The target is a DUF4352 domain-containing protein from Hyphomicrobiales.

Target sequence: MRSPEPSGFPSKRLSFTPGMAWRAVLPVLFLTLPAQADPQKVWPTGAYSFSDELGGFRITGVSGIGTKEDPLVIKEELNTATPVTLTIRATKPIEPFGKAGEVANGVMYMRIDVLNNSALPWVEFQFELQEILDQPSVFGDGLSFDQRNKTPDNIWSSNFADFDRRFEPYDQLLFKNGKVDPLKTATFDFLITDYTPRWTFYIVQDPRIPTG

Starting binder sequence: GMTLEELLARAHELKVAMQDLSVEARDRPVNPPPGLTPEEIEEINAAGFPEYKELFAQWQEVREEIREARAQ

In silico complex, binder last:
């Protein structure tokens, strides 16, 4: 039972560094001025925070503590039909049998509520877990979708009738047999477990468009 | 020794068993039966943790074997 340190919010908001030759250097060369960190927003709820920092989509709200009765709800707008990555950070220690909201207990009931703000319909929608950015979660890490044989009501979508779970070679959840037209919303419910201490992990959100 | 396929199947069984223990522990009703002390509630909430730790240790061993098998 470990308390991983929150690696949280990597801010580069620092004092500016003046140029070396202030008398001979144009003022615009103060390119080392602190970047304006507005409007980058971190969205905390429960024992986690969520971020759209990697771009391609926008978070519009978060809520919940991650229990079955009060799931982590992430409201989003996706602006393209290309994969976009949600960044998730634990803001409290990871304790597998700890109380939701007080610790990151590694059992996360989630709801992604997404607006299709692209010009193309989505005919499938895949989620992929990653412990390390741009490296799909392999079966051997502690991060996974619910893999129990029961098909509980915790995996569901408003717009897709079926889903496939894959855990080899990569941890993926594919929603299929449905559609989300432009300017329509969809809800995706699922469960994630995380049993190894990591402060940051990612969900790649990959809408699929009709092809050929 | 076990084949990669057998190792993956074993790792899956272990992860499912860990999920059964930890998710069932968290699915318990938010409102416990009346009359329970805080200590009794905590004991109920911690039920399954010793078994989970044993499964986790076994799962970590199988993960290591999978990693070694894939490196070959």
């Amino acid at each position: 039972m470990r308390s991983p340190e929150p690696s949280g919010f990597p801010s580069k908001r620092l004092s500016f560094t003046p140029g070396m030759a202030w008398r001979a250097v144009l003022p615009v060369l103060f390119l080392t001025l602190p970047a304006q960190a507005d409007p980058q927003k971190v969205w905390p709820t429960g024992a986690y925070s969520f971020s759209d920092e990697l771009g391609g989509f926008r978070i519009t709200g978060v809520s919940g503590i991650g229990t079955k009765e009060d799931p982590l709800v992430i409201k989003e707008e996706l602006n393209t039909a290309t994969p976009v990555t949600l960044t998730i950070r634990a803001t409290k220690p990871i304790e597998p049998f700890g109380k939701a909201g007080e610790v990151a207990n590694g059992v996360m009931y989630m709801r992604i509520d997404v607006l299709n703000n692209s010009a193309l319909p989505w005919v499938e929608f895949q989620f992929e877990l990653q412990e390390i950015l741009d490296q799909p979660s392999v079966f051997g890490d502690g991060l996974s979708f619910d893999q129990r044989n029961k098909t509980p009501d915790n995996i569901w979508s408003s717009n897709f009738a079926d889903f496939d779970r894959r855990f080899e070679p990569y941890d993926q959840l594919l929603f299929k047999n449905g559609k989300v037209d432009p300017l329509k919303t969809a809800t995706f419910d699922f469960l994630i477990t995380d049993y190894t201490p990591r402060w940051t992990f990612y969900i790649v959100q990959d809408p699929r468009i009709p092809t050929g | 020794g076990m084949t990669l396929e057998e190792l993956l199947a074993r790792a899956h069984e272990l992860k499912v068993a860990m999920q059964d223990l930890s998710v069932e522990a968290r699915d318990r009703p938010v409102n416990p039966p009346p009359g329970l002390t805080p200590e009794e509630i905590e004991e109920i909430n911690a039920a399954g943790f010793p078994e989970y730790k044993e499964l986790f240790a076994q799962w970590q061993e199988v993960r290591e074997e999978i990693r070694e098998a894939r490196a070959q």

Every structure and binding outcome here is computed rather than measured.

## Mutant 1: K15F+Y52F

On the binder's first helix, K15 hydrogen-bonds to the backbone of target D141 and lies against S144. On its second helix, Y52 contacts target P96, F97 and Y195. The predicted result of K15F+Y52F is an improvement on the starting binder, and it becomes the working design.

F15 settles against target G142, S144 and Y195, while F52 keeps F97 and Y195. A ring probably suits the patch around position 15 better than a charged amine, though this pair cannot separate the two swaps.

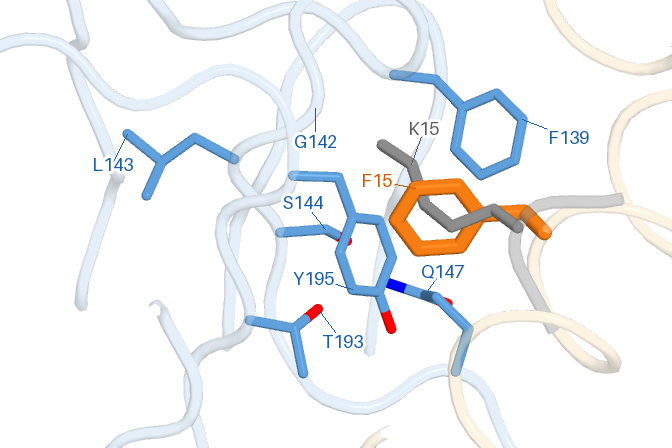
K15F near target G142, S144 and Y195, with the old side chain in gray, the new one in orange and target residues in blue. The close-ups each come from a single predicted structure, whose polar contacts are dashed; only those that persist from model to model count as bonds in the text.

## Mutant 2: Q19Y+R70K

Binder Q19, midway along the first helix, hydrogen-bonds to target T193 and the backbones of F145 and Q147. R70, at the end of the second helix, forms a salt bridge with target E168. Q19Y+R70K likely makes a far looser binder than the working design and is dropped.

The mutant has no reliable placement on the target. Tyrosine may be too bulky for the glutamine's polar niche, but R70K could also contribute.

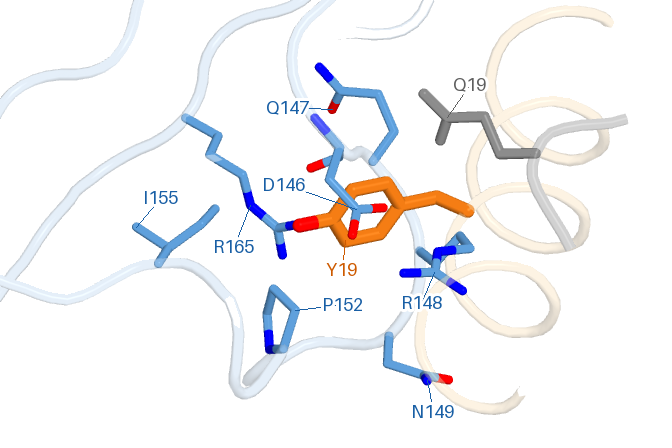
Q19Y, overlaid on the earlier design's pose, near target D146, Q147 and R148.

## Mutant 3: V23D+R63H

Binder V23 rests against target R148, and R63, on the second helix, lies along target F139 and G140. The V23D+R63H form is predicted to grip the target far less tightly, so the working design stands.

Again the binder's position is uncertain. Aspartate may be costly to bury even beside an arginine, or histidine may fall short of the F139 loop.

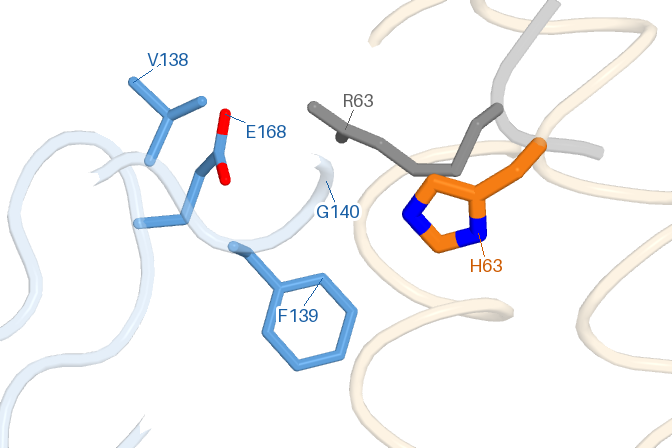
R63H, overlaid on the earlier design's pose, near target V138, F139 and G140.

## Mutant 4: P29D

Binder P29, near the end of the first helix, makes no lasting contact with the target. With P29D, the binder is expected to bind more avidly, and the swap is carried forward.

D29 also stays clear of the target, and a salt bridge between binder D20 and target R148 disappears. The contacts do not explain the gain; removing proline may change how the helix ends.

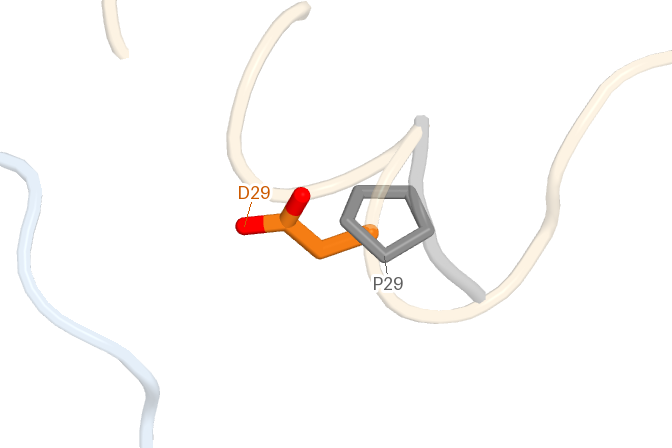
P29D, with no target residue close enough to be drawn.

## Mutant 5: F49K

Binder F49, on the second helix, touches target F97. When F49K is introduced, the modelled complex is about as tight as before, and the working design keeps F49.

K49 still reaches F97, although binder S22 loses touch with it. Lysine's hydrocarbon stem seems able to replace the ring here.

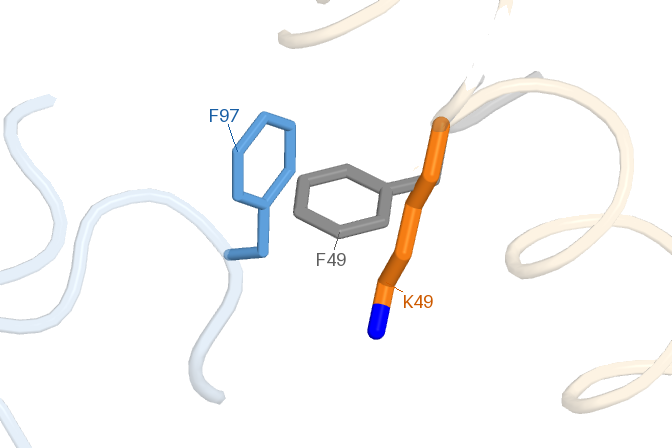
F49K beside target F97.

## Mutant 6: F15K

Binder F15 now sits among target G142, S144, F167 and Y195. Restoring lysine with F15K gives a large predicted regression from the working design, so F15 stays.

K15 touches only target Q147, and binder Q19 loses its hydrogen bonds to target F145 and T193 while gaining one to D146. This lone swap shows that position 15 matters, probably because a charged side chain leaves the patch uncovered and unsettles the neighboring polar network.

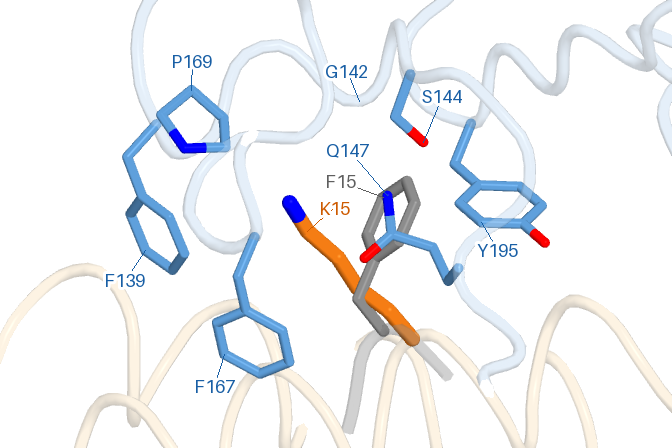
F15K near target G142, S144, Q147, F167 and Y195.

## Mutant 7: Q19L+D27Y

Binder Q19 bonds to target F145, Q147 and T193, and D27, farther along the same helix, hydrogen-bonds to target Y109. Q19L+D27Y likely makes the binder much looser than the working design and is set aside.

L19 contacts target V107, R148, L191 and T193, but its side chain cannot hydrogen-bond. Y27 leaves Y109 and only grazes target E69. The extra nonpolar contact apparently fails to repay the lost bonds, though neither swap is tested alone.

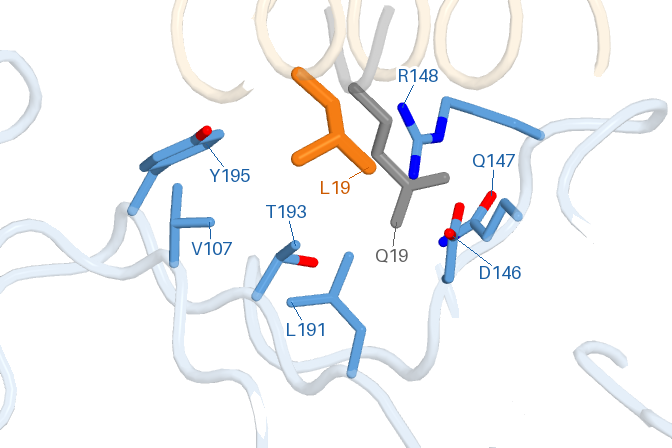
Q19L near target V107, R148, L191 and T193.

## Mutant 8: F56Y

Binder F56, on the second helix, leans on target Y195 and T196. The F56Y form is predicted to grip the target about as tightly, and it is not adopted.

Y56 keeps T196 but loses Y195, and its hydroxyl finds no target partner. This contact appears to be peripheral.

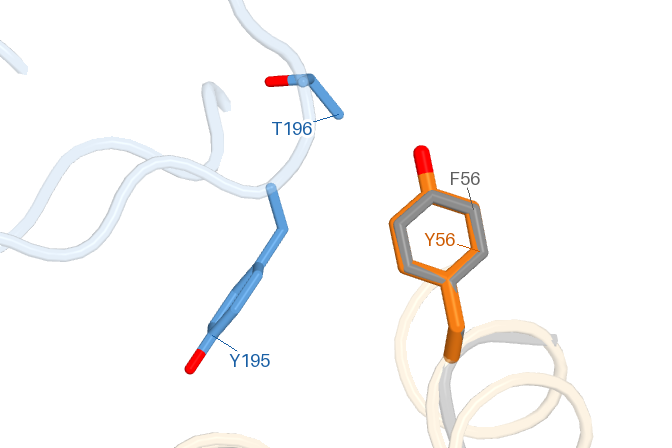
F56Y beside target Y195 and T196.

## Mutant 9: V30S

Binder V30, at the tip of the first helix, touches target T67. With V30S, the binder may well bind more avidly, according to the prediction, and S30 joins the working design.

Serine keeps T67 and adds a hydrogen bond to target E69, which binder N31 now contacts too. A small hydroxyl donor plausibly suits this polar loop better than valine's methyl groups.

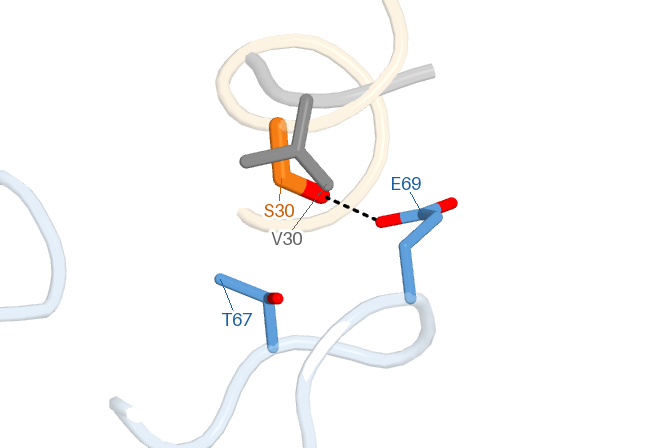
V30S beside target T67 and E69.

## Mutant 10: F15Y+R26H

Binder F15 covers target G142, S144, F167 and Y195, while R26, late in the first helix, lies across target F97, N105 and V107. When F15Y+R26H is introduced, the computed complex is tighter, and both swaps are carried forward.

Y15 retains the ring's contacts and adds hydrogen bonds to target G142 and T193. H26 bonds to target N105 and the G66 backbone while touching T67, V107 and Y109. Each combines packing with polar bonding, so either or both could account for the gain.

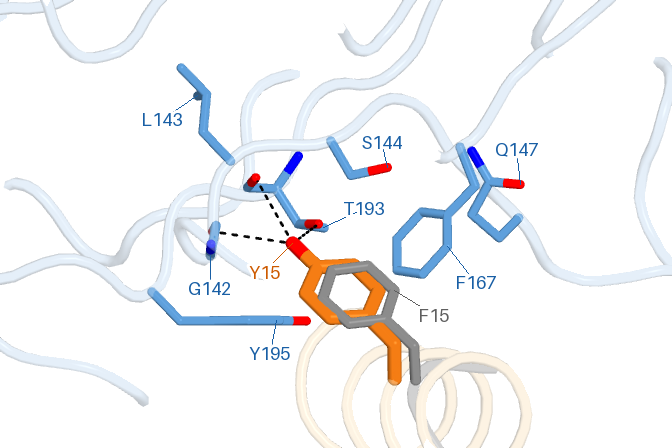
F15Y near target G142, S144, F167, T193 and Y195.

## Mutant 11: L8I+Y15I

Binder L8, early in the first helix, touches target F139, and Y15 fills its patch with hydrogen bonds to target G142 and T193. The prediction for L8I+Y15I is little change from the working design, which keeps L8 and Y15.

I8 shifts to target F167 and E168, I15 takes over F139, and binder Q19 gains a hydrogen bond to target S144. Tyrosine is therefore dispensable in this pairing, perhaps because the two isoleucines cover the nearby hydrophobic surface another way.

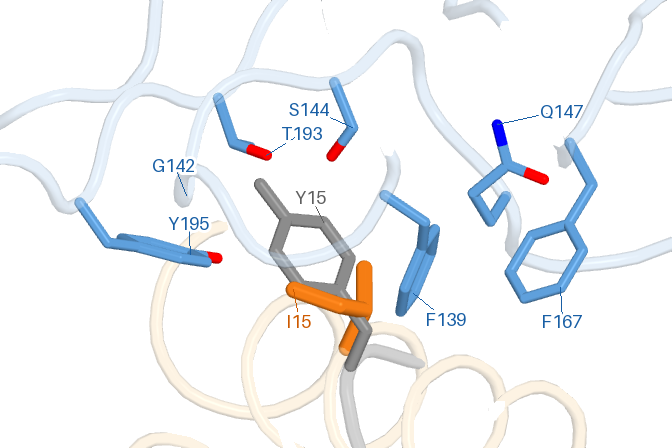
Y15I near target F139, G142, S144 and F167.

## Mutant 12: F52E+R63K

Binder F52 contacts target F97 and Y195, and R63 lies along target F139 and G140, bonding to the latter's backbone. F52E+R63K likely makes a far looser binder and is discarded.

K63 reproduces the arginine's contacts, whereas E52 loses Y195. Binder H12 and Y15 also come away from target F167. A carboxylate beside aromatic rings is the likelier cause, although it is not isolated.

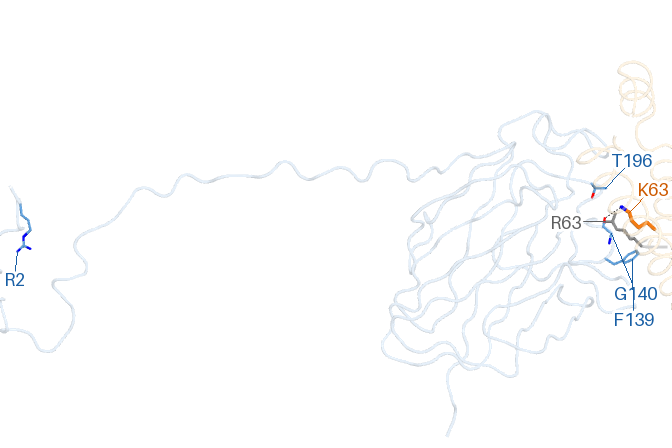
R63K near target F139 and G140.

## Mutant 13: M18Y+F52L

Binder M18, on the first helix, rests on target Y195, and F52 spans target F97 and Y195. The M18Y+F52L form is predicted to grip less tightly, leaving the working design unchanged.

Y18 adds contact with target T193 and a hydrogen bond to the D194 backbone. However, L52 loses Y195, and binder S22 loses both its bond to Y195 and its contact with F97. The larger residue at 18, the smaller one at 52, or both may disturb the fit around these rings.

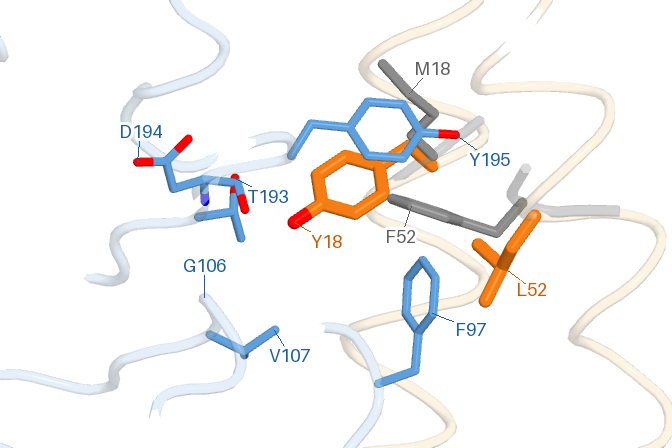
M18Y+F52L near target F97, T193, D194 and Y195.

## Mutant 14: S22F+R70L

Binder S22, on the first helix, touches target F97 and hydrogen-bonds to Y195. R70 now only brushes target V138 and F139. With S22F+R70L, the binder is expected to bind less avidly, and neither swap is kept.

L70 contacts F139, and F22 spreads over target P96, F97, G106, V107, T193 and Y195. Yet the serine's hydrogen bond is gone, binder Q19 loses Y195, and binder V23 loses V107. The ring may gain its contacts by displacing its neighbors.

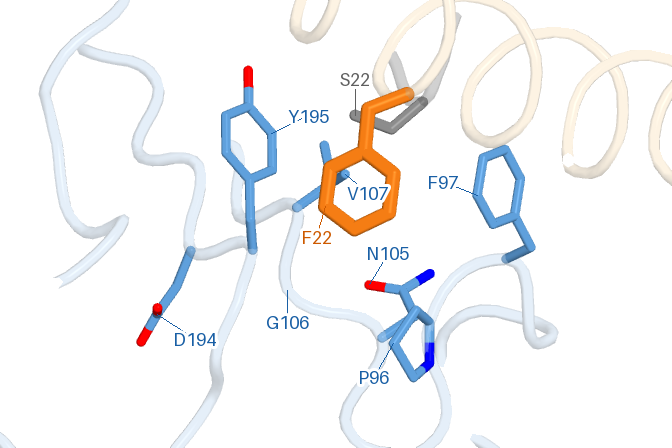
S22F near target P96, F97, V107 and Y195.

## Mutant 15: S22F+H26L

Binder S22 bonds to target Y195, and H26, a helical turn away, bonds to target G66 and N105. When S22F+H26L is introduced, the predicted complex is far weaker, so the working design stands.

F22 brings the same losses at binder Q19 and V23. L26 touches target F97, N105 and V107 but forfeits the histidine's hydrogen bonds. The steeper decline than with S22F+R70L suggests that H26 contributes, though the two mutants also differ at position 70.

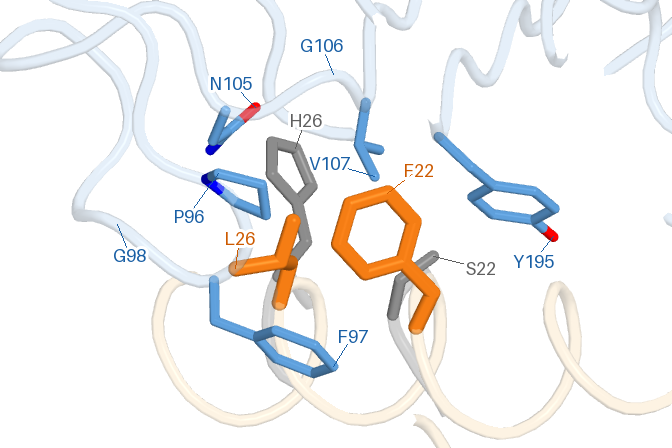
S22F+H26L near target F97, N105, V107 and Y195.

## Mutant 16: S22W+R63I

Binder S22 sits against target F97 and Y195, and R63 bonds to the backbone of target G140. S22W+R63I is a predicted regression from the working design and is not retained.

W22 reaches target P96 and V107 and bonds to the N105 backbone, but binder Q19 and V23 again lose Y195 and V107, respectively. I63 keeps its packing without the hydrogen bond. Crowding at 22 would fit all the aromatic swaps there, although each came with a second change.

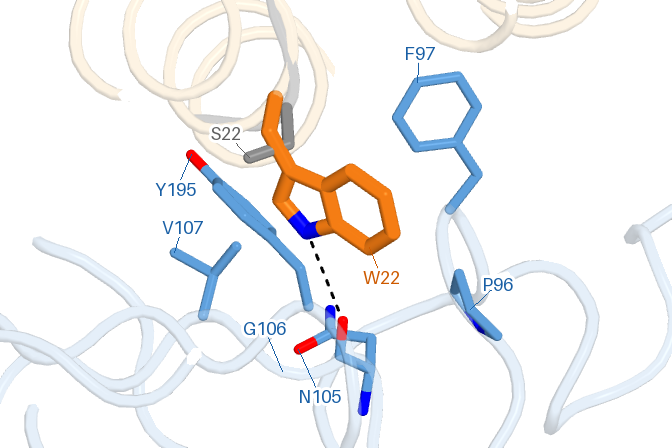
S22W, with the old binder overlaid on the new pose, near target P96, F97, N105, V107 and Y195.

## The resulting design

The best design overall is mutant 10, which differs from the start by K15Y+R26H+P29D+V30S+Y52F. Its modelled interface is confident, and it is predicted to bind far better than the starting binder.

Final binder sequence: GMTLEELLARAHELYVAMQDLSVEAHDRDSNPPPGLTPEEIEEINAAGFPEFKELFAQWQEVREEIREARAQ

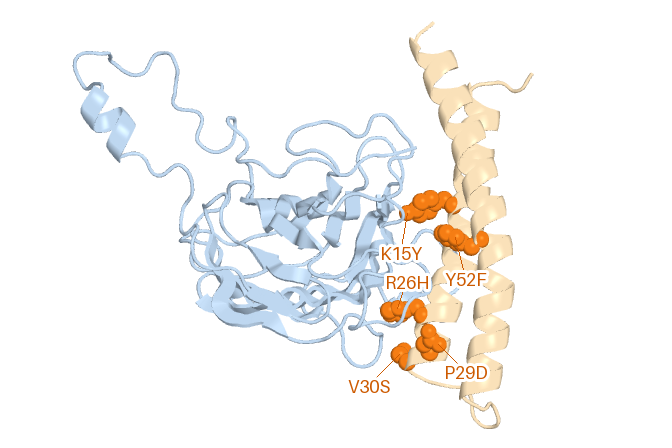
The final complex, with the target in pale blue, the binder in pale orange and the side chains that differ from the start as orange spheres.

## What this target wants

The predictions favor a binder whose first helix carries most of the interface, combining hydrophobic cover with well-placed hydrogen bonds. Binder position 15 favors an uncharged, largely hydrophobic side chain near target F167 and Y195: tyrosine or phenylalanine, or isoleucine alongside I8. Lysine there is strongly disfavored. At binder position 30, serine is preferred to valine beside target E69. Aspartate is preferred to proline at 29, for reasons the contacts leave open.

Evidence from paired swaps is less certain. It favors keeping binder Q19 for target F145, Q147 and T193, a small S22 for Y195, H26 for G66 and N105, and D27 for Y109. On the binder's second helix, it favors F52 against target F97 and Y195, and R63 along G140. Binder positions 49 and 56 tolerate lysine and tyrosine, respectively, without predicted gain.

The predictions argue against aromatic bulk at binder positions 19 and 22, acidic residues at 23 and 52, and trading the hydrogen bonds at 19 or 26 for leucine packing. A side chain that touches more of this target does not necessarily improve predicted binding.